The target is a bacterial ABM domain-containing protein. Its binding site spans two helical stretches and nearby loops, and the binder is an 84-residue helical minibinder. All structures and binding outcomes here come from computation, and none has been measured.

Target sequence: MRIIRVSYTVQQDYVDTNKRNIEKVMNDLRELNHPGMKYASFLEPDGKTFMHFAMYPDEQTLQILNNLPSFITFRKALKESMPEVPPKSVDLSLVASAYELWPGLKID

Starting binder: MTRRERRLRLLRAIARNMAKNLAKSREFRAHVKASGGDPAAGFESYLAANLSEERQRSFVRPFGPAYETLLANLQAYRAEILSQ

Folding the sequences together gives this model.
Amino acid sequence: MRIIRVSYTVQQDYVDTNKRNIEKVMNDLRELNHPGMKYASFLEPDGKTFMHFAMYPDEQTLQILNNLPSFITFRKALKESMPEVPPKSVDLSLVASAYELWPGLKID
Amino acid sequence: MTRRERRLRLLRAIARNMAKNLAKSREFRAHVKASGGDPAAGFESYLAANLSEERQRSFVRPFGPAYETLLANLQAYRAEILSQ
């Protein structure tokens, strides 16, 4: 299991572009419809700090995302935009879940 | 184009990128050299060494026909993999 939180702050004039790039990634993820992938993007109240939250049942599911062309494009464009606060990734450990995270999927 | 065809095209693009990144991986290159120098067979033995059978199926199965694209692209990188 991999659980990843990524936070970054973009320049104000990049906010709309970043949202569009995220939507392209989300469209591709919906098309893949991978049973184990959980991925969401959130915006903080300042309107320019993004938080992405992801859960993967295994490393291989994470590698599917890392090799997705729209995700590679998104990350390259974000880096080139010179964000006010660069992306910082944090690996999380599951403390508990009220519900089964992957119903019907066997997780090691 | 149908949803199935779009999904397959996307999986093939993922497979090409994965092969490119594996060809750059020091760990994978070392494994291929140690296992006879065939990148496609080396990849399958790499999975077998690092994943349970269930996890191997869970990795390979979503690719469907795109799995052959992954193996073919790894073979195309053979010279690079073996030169390092």
């Amino acid at each position: 299991m991999r659980i990843i939180r990524v936070s970054y702050t973009v320049q104000q004039d990049y906010v709309d572009t970043n949202k569009r790039n995220i939507e392209k990634v989300m469209n591709d993820l919906r098309e893949l419809n991978h049973p184990g992938m959980k991925y969401a993007s959130f915006l903080e109240p300042d309107g320019k700090t993004f938080m992405h939250f992801a859960m993967y049942p295994d490393e291989q599911t994470l590698q599917i995302l890392n090799n997705l062309p729209s995700f590679i494009t998104f990350r390259k464009a974000l880096k080139e935009s010179m964000p006010e606060v660069p992306p910082k990734s944090v690996d999380l450990s599951l403390v508990a879940s009220a519900y089964e995270l992957w119903p019907g999927l066997k997780i090691d | 184009m149908t949803r199935r065809e779009r999904r397959l095209r996307l999986l093939r693009a993922i497979a090409r990128n994965m092969a490119k990144n594996l060809a750059k991986s020091r760990e994978f290159r070392a494994h291929v050299k140690a296992s006879g120098g065939d990148p496609a067979a080396g990849f399958e033995s790499y999975l077998a060494a690092n994943l349970s059978e269930e996890r191997q199926r869970s990795f390979v199965r979503p690719f469907g026909p795109a799995y052959e694209t992954l193996l073919a692209n790894l073979q195309a990188y053979r010279a690079e993999i073996l030169s390092q």

The site has a hydrophobic patch, target L32, I64 and L68, bordered by polar residues such as E31, Q60 and N67. The starting binder lays helix 1 across this patch, while helix 4 and a nearby loop reach target H34, Q60 and D108. Each mutant is made from the running best, initially the starting binder, and compared with it.

## Mutant 1

I14->Q/F59->Q makes predicted binding much weaker. Binder I14 in helix 1 ordinarily nestles among target L32, I64, N67 and L68, and binder F59 in helix 4 rests on target Q60. The mutant cannot be placed reliably. Burying a polar amide in the hydrophobic patch is a likely cost, although the two changes are not separated.

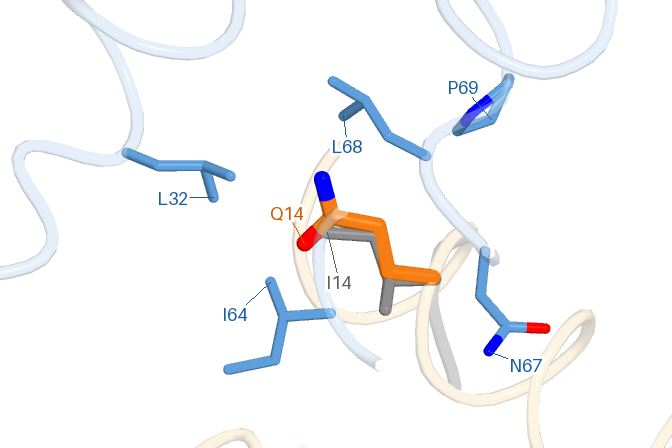
I14->Q overlaid on the earlier pose near target L32, I64, N67 and L68, with the old side chain gray, the new one orange and target residues blue. Throughout, dashed lines are the polar contacts of just the one model drawn; the text follows the consensus of the predictions, so the two can differ.

## Mutant 2

With R7->S/L10->M, predicted affinity is much lower. In helix 1, serine loses the arginine's hydrogen bond to the backbone of target L32, and methionine keeps the leucine's contacts with target D28 and L68 but not L32. The binder shifts, and its F59 and P62 leave target Q60 and H34. Either change could be responsible.

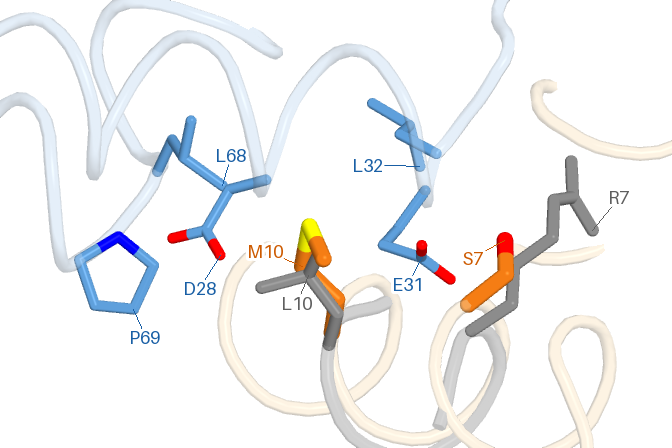
R7->S/L10->M beside target D28, E31, L32 and L68.

## Mutant 3

L10->W gives a much poorer predicted binder. Tryptophan retains the leucine's partners and adds target E31, but binder L11 and A13 lose target L32 and P69, and the hydrogen bond from binder R7 moves to the backbone of target E31. The large ring probably unseats its neighbours.

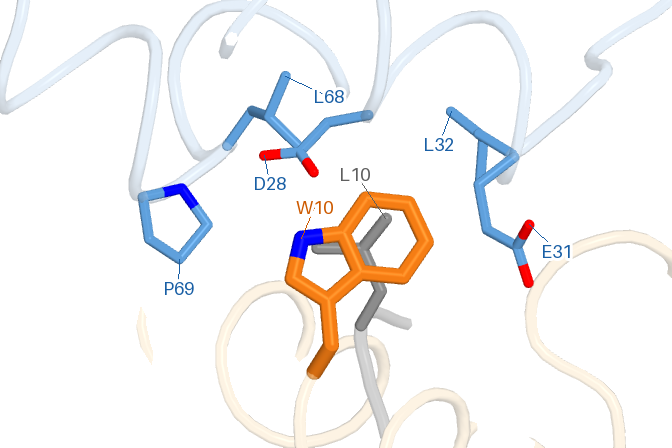
L10->W with target D28, E31, L32, L68 and P69.

## Mutant 4

The modelled interface deteriorates sharply with I14->S. Where isoleucine sits against the target's hydrophobic patch, serine leaves the binder with no dependable placement. This single change shows that position 14 matters in itself, presumably because a small polar side chain cannot cover that surface.

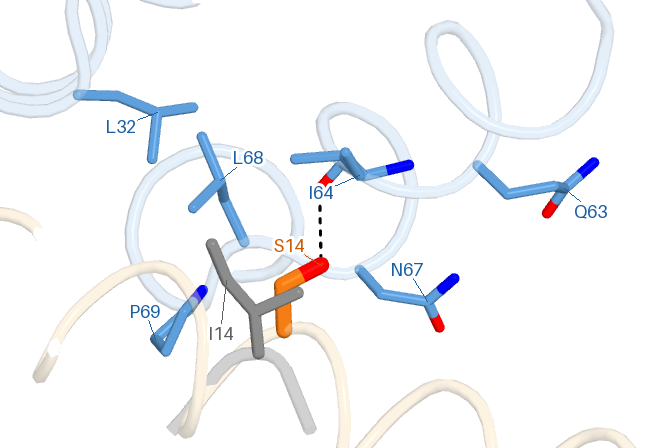
I14->S amid target L32, I64, N67 and L68.

## Mutant 5

R55->E/F63->M leaves predicted binding about the same and is not kept. In helix 4, glutamate gives up the arginine's salt bridge to target D108, while methionine grazes target I64 where phenylalanine had no steady partner. That salt bridge appears dispensable in this design.

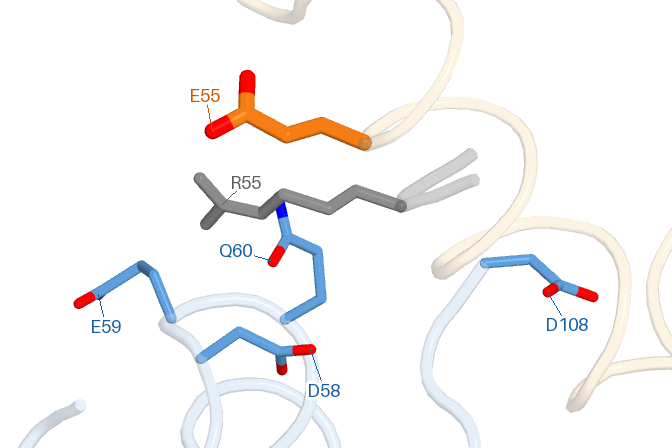
R55->E near target D58, Q60 and D108.

## Mutant 6

Predicted binding is much stronger with S58->E, which becomes the running best. The serine in helix 4 has no stable contact, whereas glutamate reaches target L105, and binder S52 gains a backbone hydrogen bond to target D108. The longer side chain may help secure the target's C-terminal loop; no new salt bridge at this position points to a role for its charge.

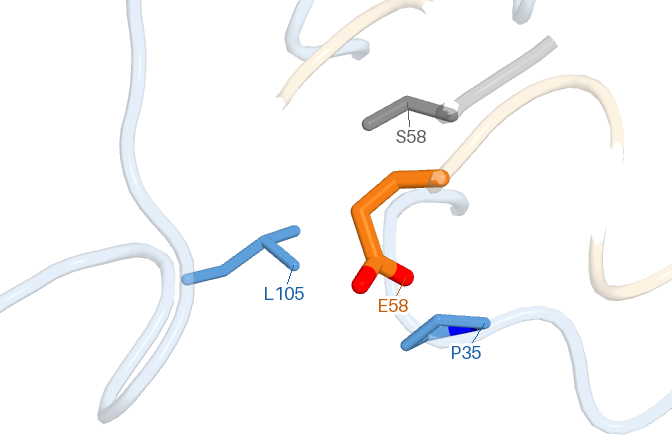
S58->E with target P35 and L105.

## Mutant 7

N21->L/R55->H is a much poorer predicted binder. In the running best, binder N21 in helix 1 hydrogen-bonds to target N67, and binder R55 now pairs with target D58 while lying against P57 and D108. The mutant's docking is uncertain. Leucine's side chain cannot hydrogen-bond, and histidine is shorter than arginine and mostly neutral, so both changes may contribute.

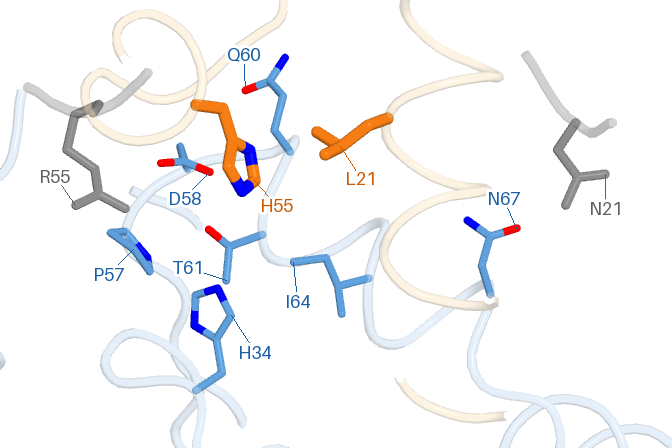
N21->L/R55->H overlaid on the earlier pose, near target P57, D58, Q60 and N67.

## Mutant 8

The modelled interface improves with N50->Q/P62->F, and both changes join the running best. In helix 3, glutamine hydrogen-bonds to target Q60, which the shorter asparagine only brushes. In helix 4, proline meets just target H34, while phenylalanine also covers L32 and I64. Longer polar reach and extra hydrophobic burial are both plausible causes, and neither is tested alone.

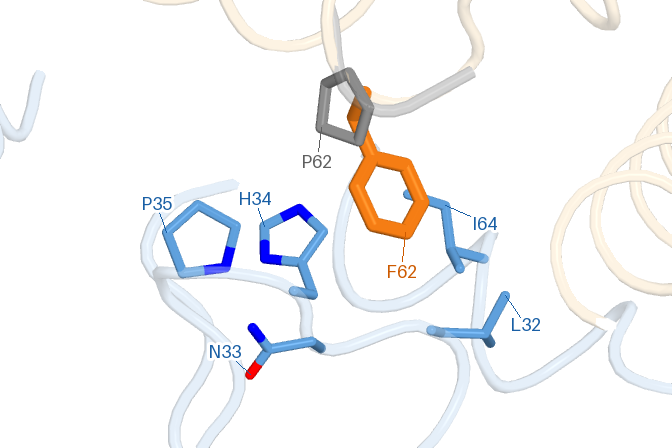
P62->F beside target L32, H34 and I64.

## Mutant 9

Predicted affinity hardly moves with T2->S/S45->Q, so the running best stands. Binder position 2 lies in a loop and position 45 in helix 3, and neither engages the target steadily before or after.

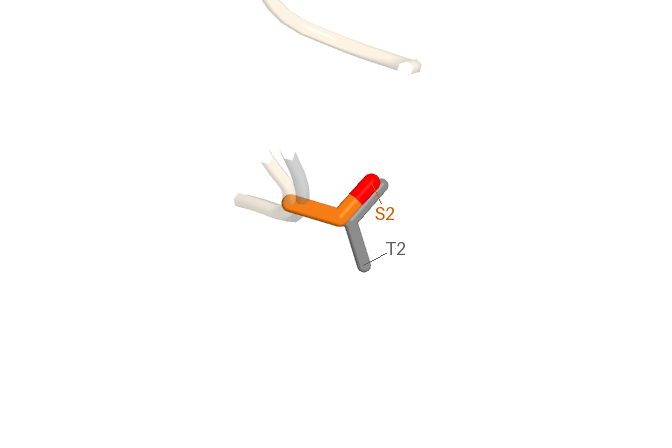
T2->S, with no target residue close enough to draw.

## Mutant 10

R7->K/Y46->R is a comparable predicted binder and is not carried forward. Lysine, another long hydrogen-bond donor, preserves the arginine's bond to the backbone of target L32, though not its contact with target E31. Binder position 46 in helix 3 only skims target Q60 with either side chain.

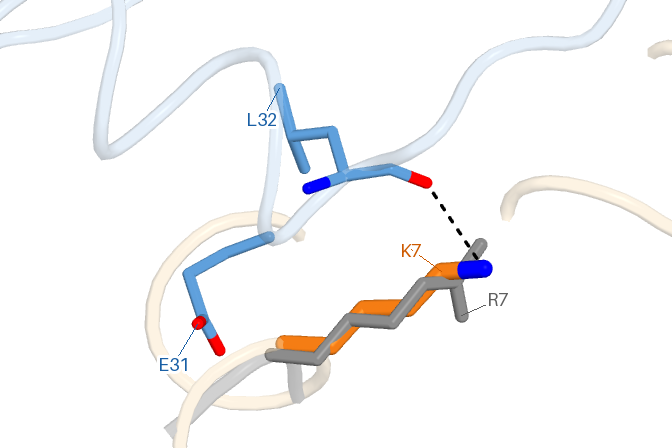
R7->K next to target E31 and L32.

## Mutant 11

Q50->E/F63->Y makes predicted affinity much lower. Glutamate loses the glutamine's hydrogen bond to target Q60, and the ring at binder position 63 moves from target I64 to H34. Binder R55 also leaves target P57. Added negative charge near an acidic loop, or a hydroxyl beside the hydrophobic patch, could explain the loss.

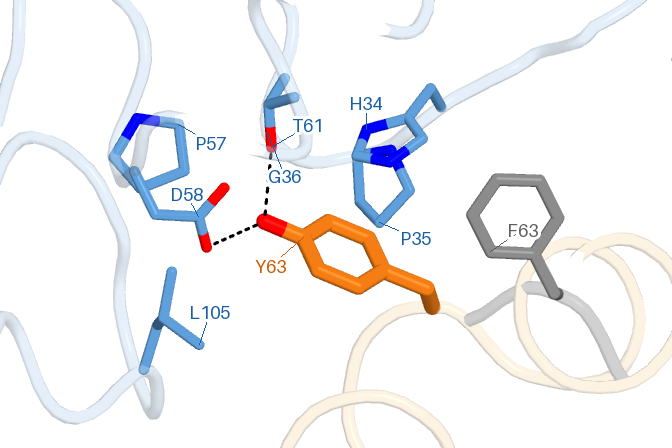
F63->Y near target H34, P57 and T61, with the old binder overlaid on the new pose.

## Mutant 12

The modelled interface holds steady with L47->M/L51->V, and the running best stays. Methionine in helix 3 still meets target Q60, valine in the loop still meets target D58 and Q60, and binder F59 gains target I64. Both positions seem to accept these modest hydrophobic swaps.

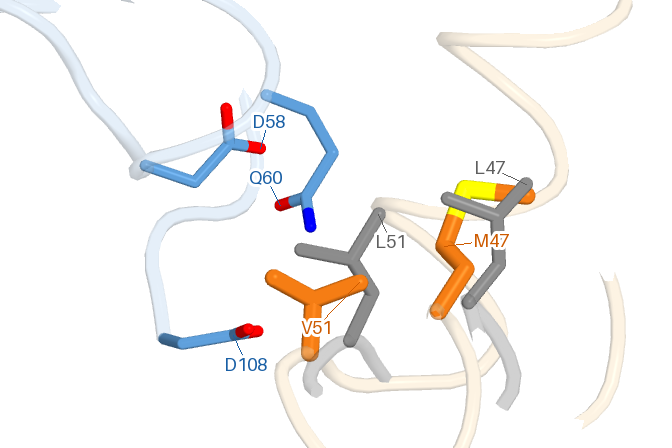
L47->M/L51->V with target D58, Q60 and D108.

## Mutant 13

R3->F has little effect on predicted binding and is not retained. Near the start of helix 1, phenylalanine leans on target E31, which the arginine scarcely reaches in the running best. An added contact at the polar edge seems to be worth little.

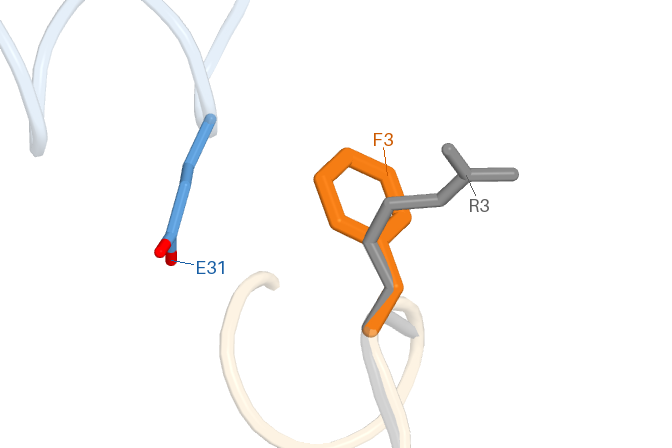
R3->F beside target E31.

## Mutant 14

With L51->F, predicted binding is much weaker. The ring keeps the leucine's contact with target Q60 but loses D58. Binder L47 and Q50 both let go of target Q60, and binder E54 leaves target K106. New contacts form elsewhere, including binder F59 with target D58, but the bulky ring probably disrupts more than these repay.

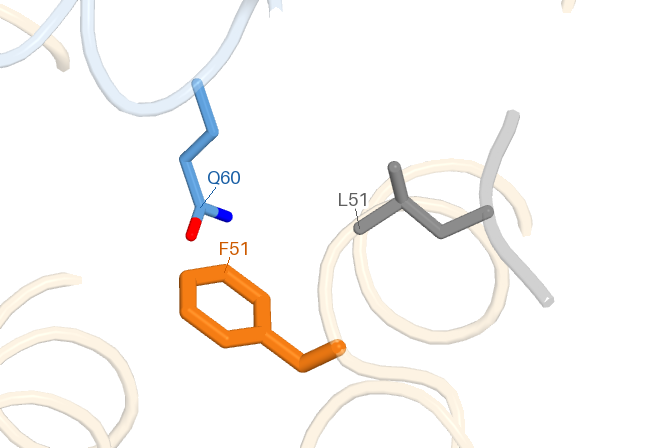
L51->F at target Q60, with the old binder overlaid on the new pose.

## Mutant 15

L51->Y lowers predicted affinity. Tyrosine keeps both of the leucine's partners and adds a hydrogen bond to target D58, yet binder L47 and R55 lose target Q60 and P57. The hydroxyl may partly offset the cost of a ring here, which would explain a smaller decline than with phenylalanine.

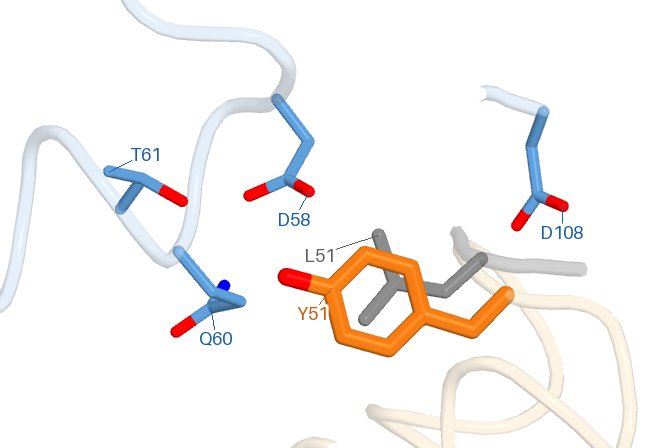
L51->Y near target D58, Q60 and T61.

## Mutant 16

The modelled interface deteriorates greatly with I14->Y/N17->Q. The running best has I14 in the target's hydrophobic patch and N17, a helical turn away, hydrogen-bonded to the backbone of target N67. No trustworthy arrangement emerges for the mutant. Tyrosine may be too large, or glutamine may misplace the amide.

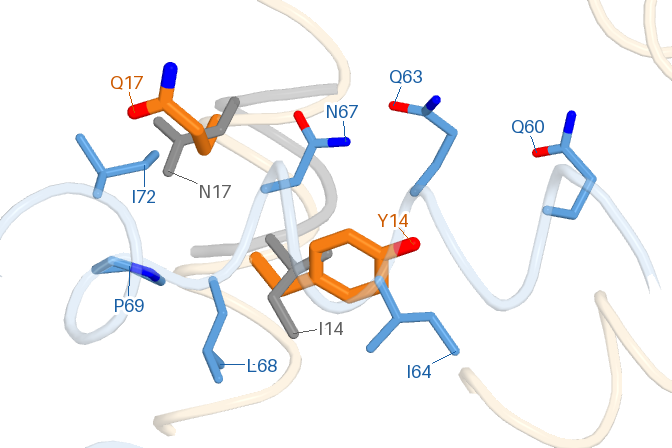
I14->Y/N17->Q with target I64, N67, L68 and P69.

## Mutant 17

Predicted affinity is essentially unchanged by L47->I, which is not kept. Isoleucine makes only glancing contact with target Q60 where leucine rests against it, suggesting that this contact alone contributes little.

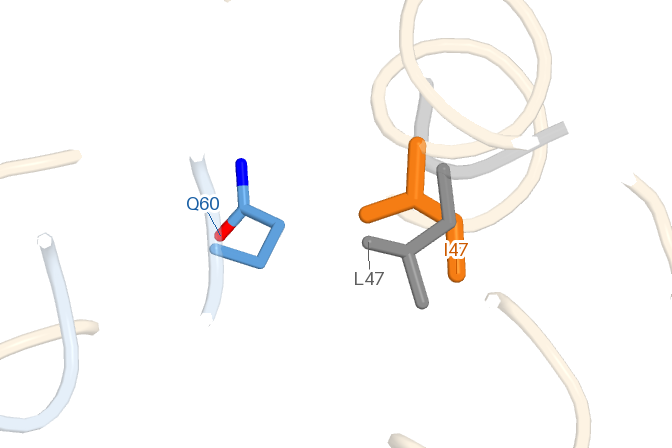
L47->I next to target Q60.

## Mutant 18

L10->F yields a far poorer predicted binder. Phenylalanine keeps target D28 but trades the hydrophobic L32 and L68 for E31, and binder L51 loses target Q60. As with tryptophan, an aromatic ring seems to fit poorly into the space that leucine occupies.

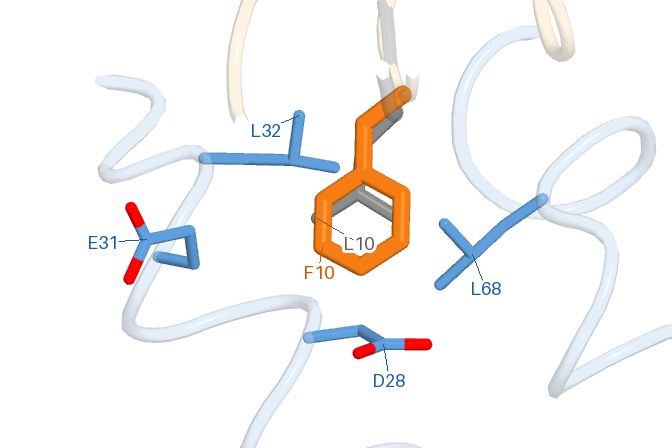
L10->F among target D28, E31, L32 and L68.

## What the predictions favor

The best design overall is mutant 8, which carries S58->E/N50->Q/P62->F and has much stronger predicted binding than the starting binder.

Final binder: MTRRERRLRLLRAIARNMAKNLAKSREFRAHVKASGGDPAAGFESYLAAQLSEERQREFVRFFGPAYETLLANLQAYRAEILSQ

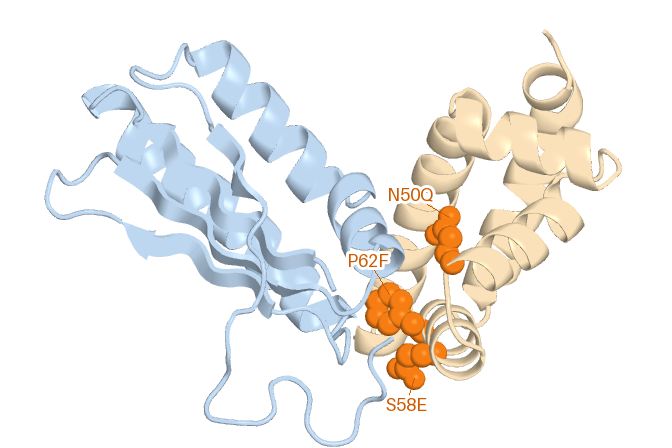
The whole final complex, with the target pale blue, the binder pale orange and the side chains changed by N50->Q/S58->E/P62->F as orange spheres.

The predictions favor medium-sized, branched hydrophobic side chains at binder positions 10 and 14, over the patch formed by target L32, I64 and L68. Around them, helix 1 offers a long hydrogen-bond donor at position 7, arginine or lysine, to the backbone of target L32. Its asparagines at 17 and 21 bond to target N67, though their separate contributions are untested.

Elsewhere on the binder, the clearest gain comes from glutamate at 58, which reaches the target loops around P35 and L105. Glutamine at 50 and phenylalanine at 62 are favored as a pair, one bonding to target Q60 and the other extending coverage of the hydrophobic patch. Binder position 51 suits a compact aliphatic residue such as leucine or valine.

The predictions argue against aromatic rings at binder positions 10 and 51 and against serine at 14. Paired changes also cast doubt on glutamine or tyrosine at 14, and on glutamate at 50 together with tyrosine at 63. Added bulk appears most useful where a side chain falls short of the target, and costly where the fit is already close.